The target is the bacterial biotin carboxyl carrier protein of acetyl-CoA carboxylase.

Target sequence: MDIQKIEQILNLIEKTNFIEVEIEEAGLRIKARRANSLAAPRSEIKPESGVKAAAKDIISETDNCFITRSPLVGTFYRAPSPNAPPFVEVGDVVKKGQVLCIIEAMKLMNEVEAEVDGKIVSIFVENAQPVEYGEPLFLIQKS

Starting minibinder: GRRERDAAFRFFRRNPALQYAFARRRLGLSPRAARRMVRILQNPRNRRQARIFFDWMYDTYIAQ

This is the structural model for those sequences.
């Protein structure tokens, strides 16, 4: 794998999700595009989206990973109590059925278990932060 | 090799828009979830988590 391939993929992702913002101050001109055009005044035509493959890239990313999502609205906790160590940390290997976190709703503690064997590669929420129904909590690289 | 991976990681860390794009297009996350993920990845306290995530992404989509 070479750095050219990395740059091609990263640049492609960056280009398709940037919206250009030009800033000029003190005689210095800086041009950068912001991703996700929310009411951006720009209308650079054209997504060159003649490619069906771009719409299907999600399939390949789910082949080796699993996203654990919150089963309800509540508060995300990494541990069973404030003084306990977290159930899991990034980098940990987990087994299906292993408790990953608690979602507290209306004073009830709901344990969320791993649905697959694998390695925790990301935790999307900080301790004690609110989560919505279906909100991503963990990214697990499947075994 | 390792040099390429380390350079790619530094590039990834410096580019929150790229992190957001990956979360949205590759992981299918909602705007809220993608912004939350970017915030986690950008926090210096989470450099180890960011590297573990990046290594997974690199091995899955870039290496090979």
């Amino acid at each position: 794998m070479d750095i050219q391939k990395i740059e091609q993929i990263l640049n492609l992702i960056e280009k398709t999700n940037f919206i250009e913002v030009e800033i000029e101050e003190a005689g210095l001109r800086i041009k950068a595009r912001r991703a996700n055009s929310l009411a951006a005044p720009r209308s650079e035509i054209k997504p060159e989206s003649g490619v069906k493959a771009a719409a299907k890239d999600i399939i390949s990313e789910t082949d080796n990973c699993f996203i654990t999502r919150s089963p309800l609205v509540g508060t995300f906790y990494r541990a069973p109590s404030p003084n306990a160590p977290p159930f899991v940390e990034v980098g940990d290997v987990v087994k299906k059925g292993q408790v990953l976190c608690i979602i507290e709703a209306m004073k009830l503690m709901n344990e969320v278990e791993a649905e697959v064997d694998g390695k925790i590669v990301s935790i999307f929420v900080e301790n004690a932060q609110p989560v919505e129904y279906g909100e991503p909590l963990f990214l697990i690289q499947k075994s | 090799g390792r040099r390429e991976r380390d350079a790619a990681f530094r590039f990834f860390r410096r580019n929150p828009a790229l992190q957001y794009a990956f979360a949205r297009r590759r992981l299918g996350l909602s705007p809220r979830a993608a912004r939350r993920m970017v915030r986690i990845l950008q926090n210096p306290r989470n450099r180890r988590q960011a590297r573990i995530f990046f290594d997974w992404m690199y091995d899955t989509y870039i290496a090979q």

Every structure here is computed, and every statement about binding rests on a prediction of the interface, not on a measurement.

We begin with I52W/W56N in the binder's fourth helix. I52 rests against the target's V90 and V121, while W56 hydrogen-bonds to the target's N64 and lies across C65, V121, L139 and Q141. Predicted affinity decreases, and the binder finds no reliable placement. Asparagine probably cannot cover the tryptophan's patch, though added bulk at 52 could also be responsible.

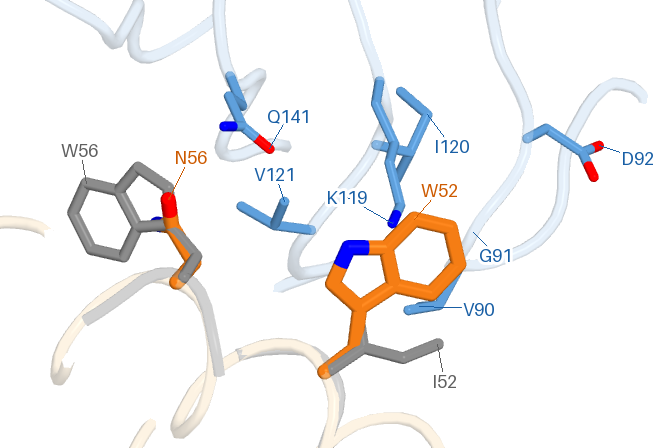
I52W/W56N on the earlier pose near target V90, V121 and Q141, with old side chains gray, new ones orange and target residues blue. Only one of the repeated predictions is pictured each time, with dashes for its possible hydrogen bonds; the text counts only contacts that most of the models share.

I40V shortens a third-helix side chain that touches the target's F124 and E126. Predicted binding is essentially unchanged, so we keep the starting design. Valine only grazes those residues and I123, but the binder shifts and its L27 meets the target's L139, perhaps compensating.

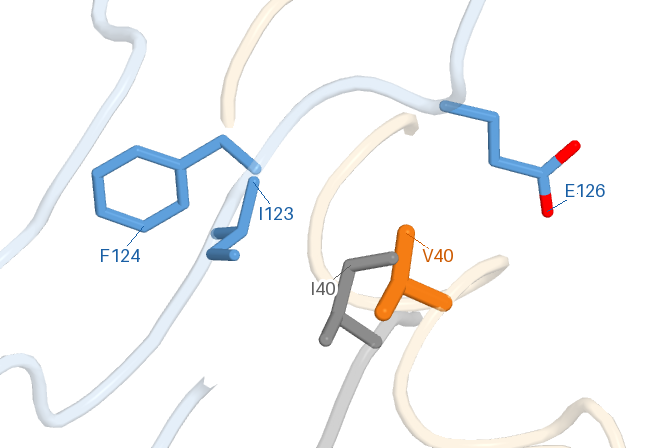
I40V beside target I123, F124 and E126.

Q49R replaces a fourth-helix glutamine that leans on the target's V90. This variant is predicted to bind worse, and its position on the target becomes uncertain. A long, charged side chain may fit poorly beside that valine.

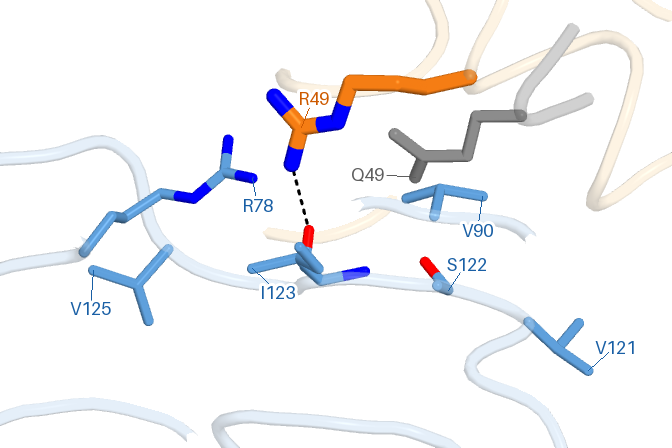
Q49R near target V90, S122 and I123.

In R25K/I52A, we change a second-helix arginine that brushes the target's I58, along with the isoleucine against target V90 and V121. The pair is predicted to destabilize the complex, leaving no dependable arrangement. Alanine may give up nonpolar contact while offering nothing in exchange, but its effect cannot be separated from the lysine's.

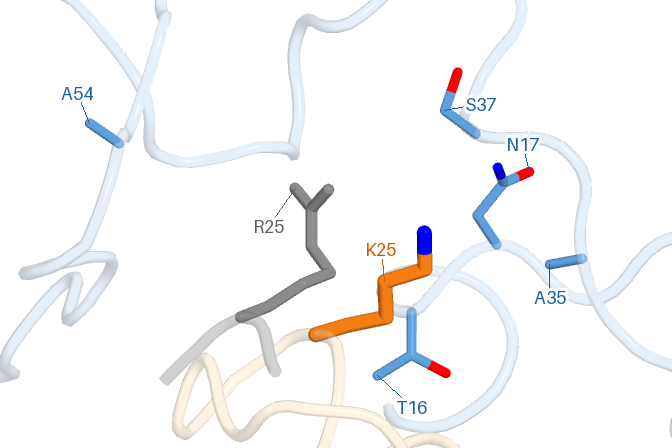
R25K near target T16 and N17.

Now take L29F, in the loop between the second and third helices, where leucine contacts the target's F124 and P136. Predicted affinity increases greatly, and this becomes the running best. Phenylalanine keeps both partners and adds the target's I67, while a shift brings binder F53 against target V121. The broader ring probably covers this hydrophobic patch more fully.

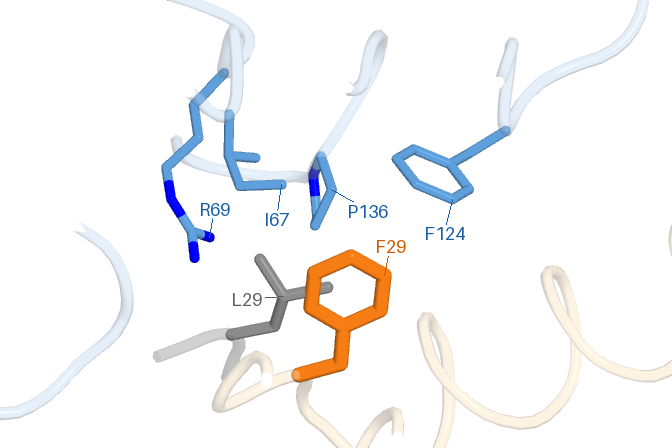
L29F among target I67, R69, F124 and P136.

Q49N/I52S returns us to the fourth helix. In the running best, Q49 touches the target's V90 and S122 and hydrogen-bonds to S122 and the I123 backbone, while I52 sits against target V90 and V121. The variant is predicted to bind better, and we carry both substitutions forward.

Asparagine preserves both hydrogen bonds, and serine adds one to the target's V121 backbone. As the binder resettles, its F53 moves from target V121 to S122. Compact polar groups seem to suit this exposed strand edge, and serine offers a hydroxyl that alanine lacks, though neither substitution is tested alone.

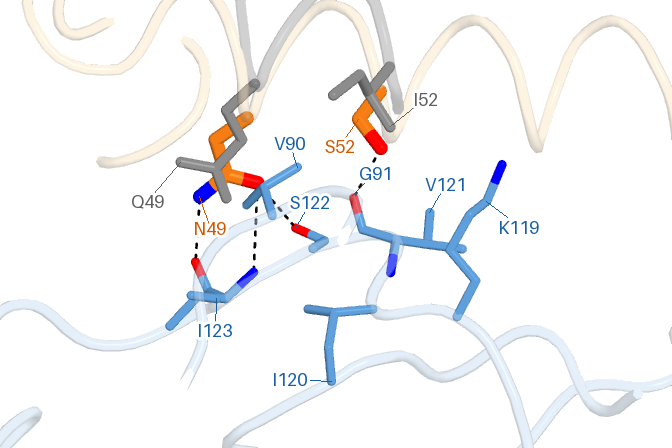
Q49N/I52S beside target V90, V121, S122 and I123.

F11W/F29Q changes two aromatic residues: F11 in the first helix, against the target's I9, and F29, against target I67, F124 and P136. Predicted affinity decreases sharply. Tryptophan still meets I9, but glutamine only skims the target's I67, R69 and P136, and binder R32 loses its hydrogen bond to the target's P130 backbone. A polar group on the hydrophobic patch is the likelier cause, although the tryptophan may contribute.

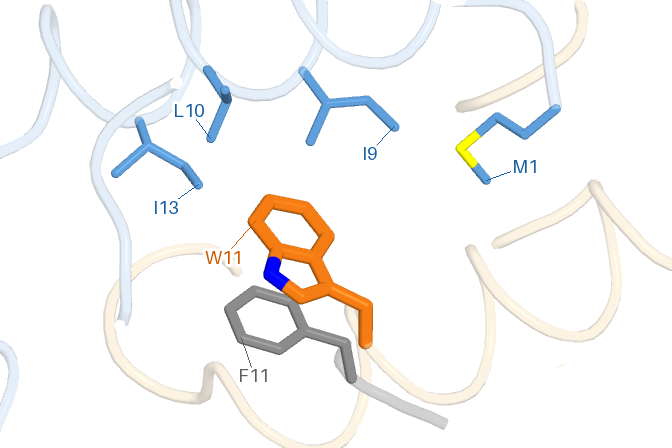
F11W near target I9, L10 and I13.

I40T/N49T puts threonine at two sites. I40 contacts the target's F124 and E126, and N49 touches target V90 and hydrogen-bonds to S122 and the I123 backbone. Together they are predicted to impair binding severely.

T40 gains a hydrogen bond to the target's F124 backbone, but T49 merely rests on S122, with both bonds gone. The binder moves, its L18 leaving target I13 and its I62 reaching target L12. Threonine may be too short to replace the amide at 49, though either substitution could be costly.

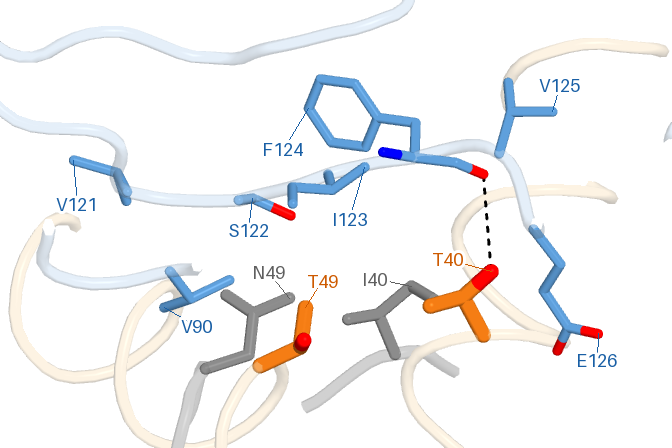
I40T/N49T along target S122, I123, F124 and E126.

Next comes A17D/L18F/R26S/R36M. In the second helix, A17 and R26 lightly touch the target's F18 and I59, respectively, and L18 sits against target I13. In the third, R36 lies on target F124 and V125, hydrogen-bonds to the P130 backbone and forms a salt bridge with E135. The variant is predicted to bind far worse, and no trustworthy complex emerges. Methionine can supply neither of arginine's polar interactions, a plausible cause among four simultaneous changes.

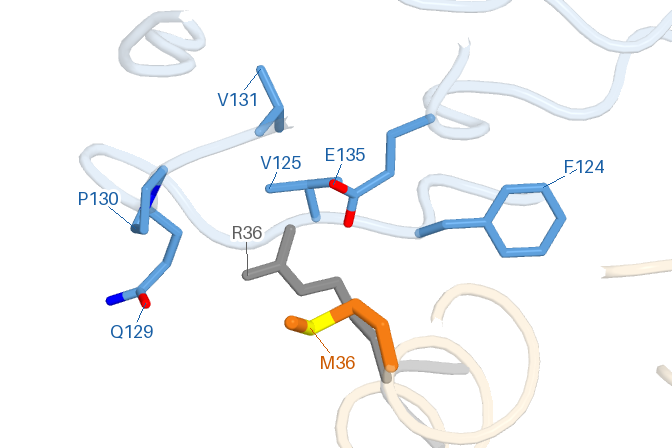
R36M on the earlier pose, near target F124, V125, P130 and E135.

F22R replaces a second-helix ring that makes only glancing contact with the target's T16. It is predicted to destabilize the complex strongly. Arginine finds no lasting partner on the target, the binder shifts, and its R25 comes away from T16. Those contacts hardly explain so large an effect; the ring may help hold the helix in place.

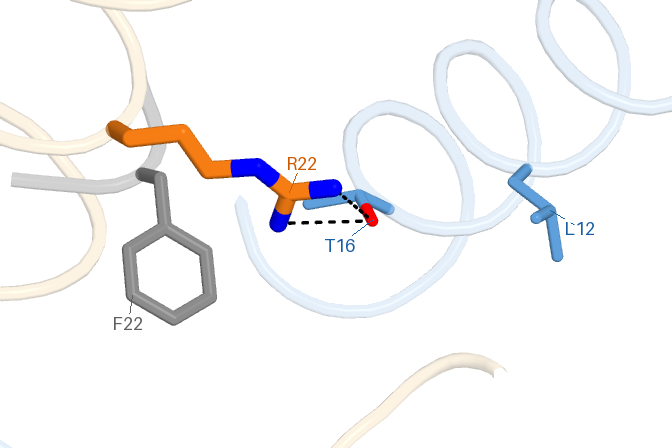
F22R near target L12 and T16.

R26H/I40V/L41F/N43D spans the second helix, the third and the following loop. R26 brushes the target's I59, I40 contacts target F124 and E126, L41 has no consistent partner, and N43 grazes target E126. The combination is predicted to improve binding and becomes the running best.

In a shifted pose, H26 lightly meets the target's T16, V40 skims target I123, F124 and E126, and F41 just reaches target S122 and F124. D43 sits near the like charge of target E126, which is normally unfavorable. These contacts do not account for the gain, and no single substitution can be credited.

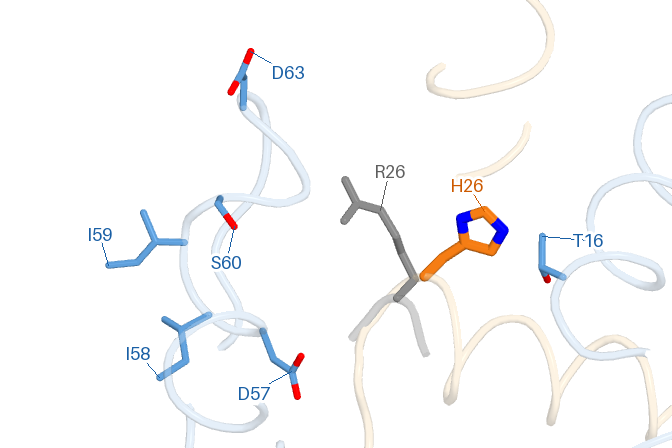
R26H near target T16 and I59.

With R25L, we remove an arginine that now rests on the target's T16. Predicted affinity stays about level, and the running best stands. The binder adjusts and leucine makes no persistent target contact, suggesting that the arginine's contact contributes little.

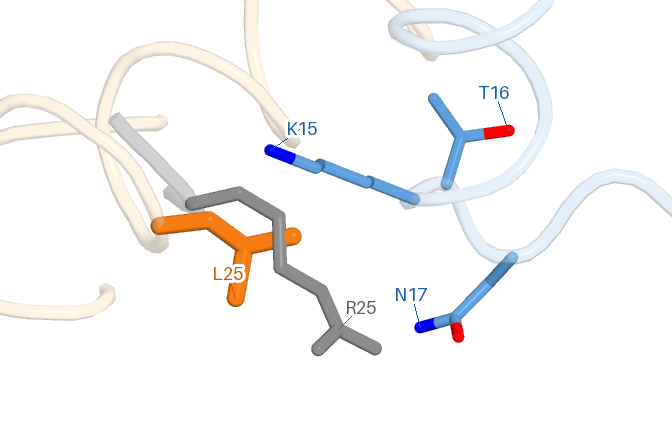
R25L beside target K15, T16 and N17.

Consider E4K/Y20F. E4, in the first helix, touches the target's D2 and hydrogen-bonds to its backbone, while Y20, in the second, brushes target E20 and V21. The variant is predicted to bind about as well, and is not retained. As the binder shifts, lysine forms a salt bridge with D2 in place of the hydrogen bond, and phenylalanine loses touch with the target. A salt bridge at a chain end, probably exposed to water, may be worth little, or the changes may cancel.

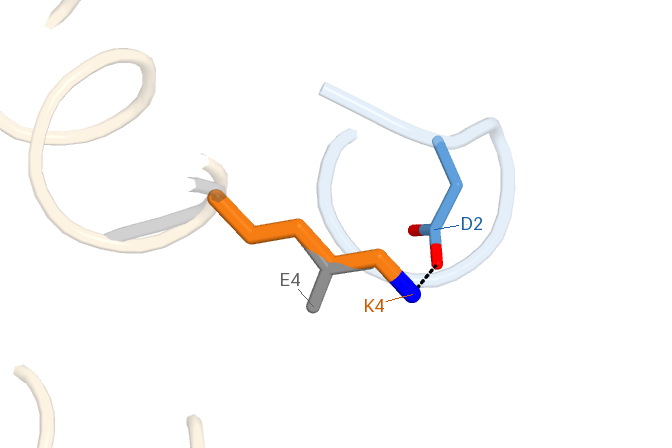
E4K beside target D2, with the old binder laid onto the new pose.

I62L alters a fourth-helix residue that contacts the target's K5 and I9 and hydrogen-bonds to K5 through its own backbone. Predicted binding shows no real change, so isoleucine stays. Leucine keeps the hydrogen bond and the I9 contact, which may be all this position needs.

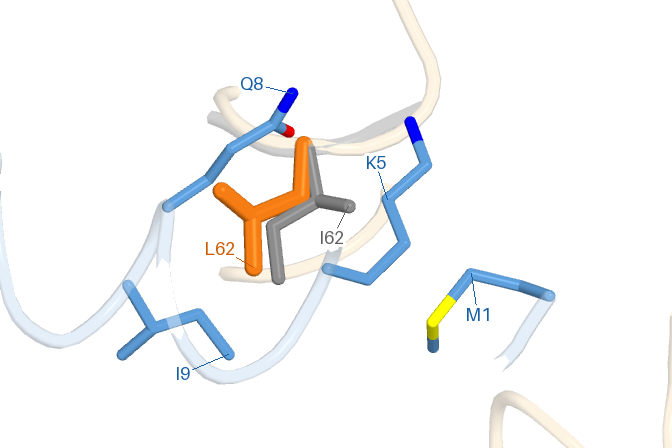
I62L near target K5 and I9.

E4I/W56D changes the glutamate at the target's D2 and the tryptophan that hydrogen-bonds to target N64 and covers C65, V121, L139 and Q141. Here we see a large decrease in predicted affinity, with no well-defined placement. Aspartate would bring a charge to a largely nonpolar patch. As with W56N, losing the ring is the natural suspect, though both variants include a second substitution.

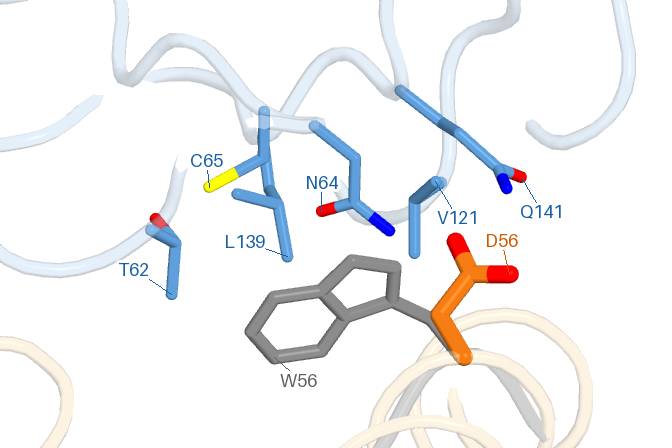
W56D on the earlier pose, among target N64, C65, V121, L139 and Q141.

In V40L/R48W/N49T/S52W, V40 starts out skimming the target's I123, F124 and E126, and R48 grazes target V90. N49 touches V90 and hydrogen-bonds to target S122 and the I123 backbone, while S52 bonds to the target's V121 backbone. The set is predicted to impair binding greatly, and the binding mode is unresolved. Lost hydrogen bonds and crowding by two tryptophans could both contribute.

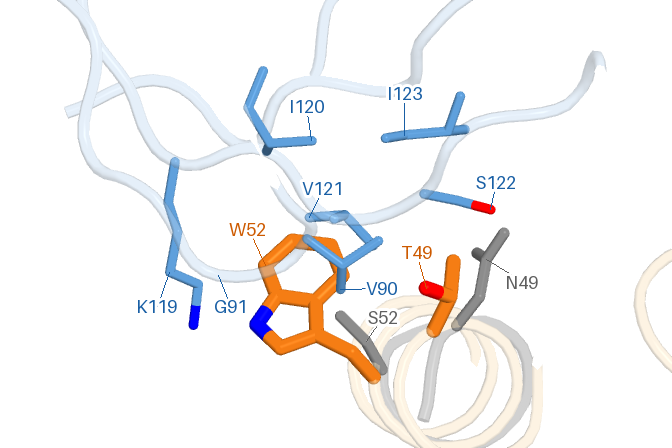
N49T/S52W on the earlier pose, near target V90, V121, S122 and I123.

The best design overall therefore carries R26H/L29F/I40V/L41F/N43D/Q49N/I52S. It is predicted to bind far better than the starting design, with a confidently modelled interface.

Final minibinder: GRRERDAAFRFFRRNPALQYAFARRHLGFSPRAARRMVRVFQDPRNRRNARSFFDWMYDTYIAQ

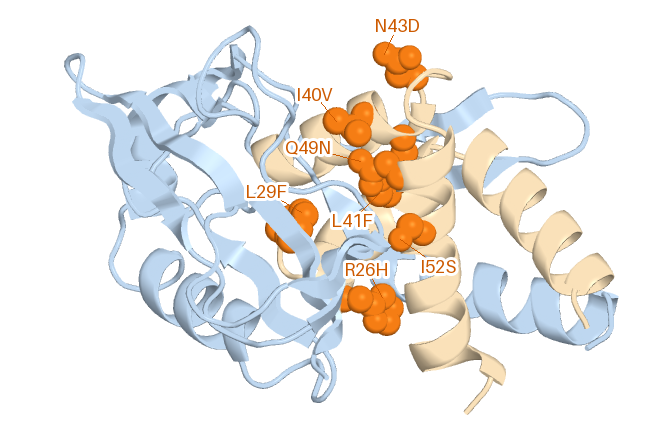
The final complex, with the target pale blue, the binder pale orange and side chains that differ from the start as orange spheres.

So what does this target want? The predictions most clearly favor phenylalanine at binder position 29, over the hydrophobic patch around target F124 and P136. They also support keeping phenylalanine at 22 and, less directly, tryptophan at 56 over target C65, V121 and L139, and arginine at 36 facing target P130 and E135. Along the target's strand from V121 to I123, they favor compact hydrogen-bonding side chains, with asparagine at 49 and serine at 52 as a pair.

Binder positions 25, 40 and 62 tolerate the single substitutions tried there. The predictions argue against arginine at 22 or 49. From combined substitutions, they also caution against small polar or charged replacements for the rings at 29 and 56, methionine at 36, threonine at 49, and tryptophan or alanine at 52.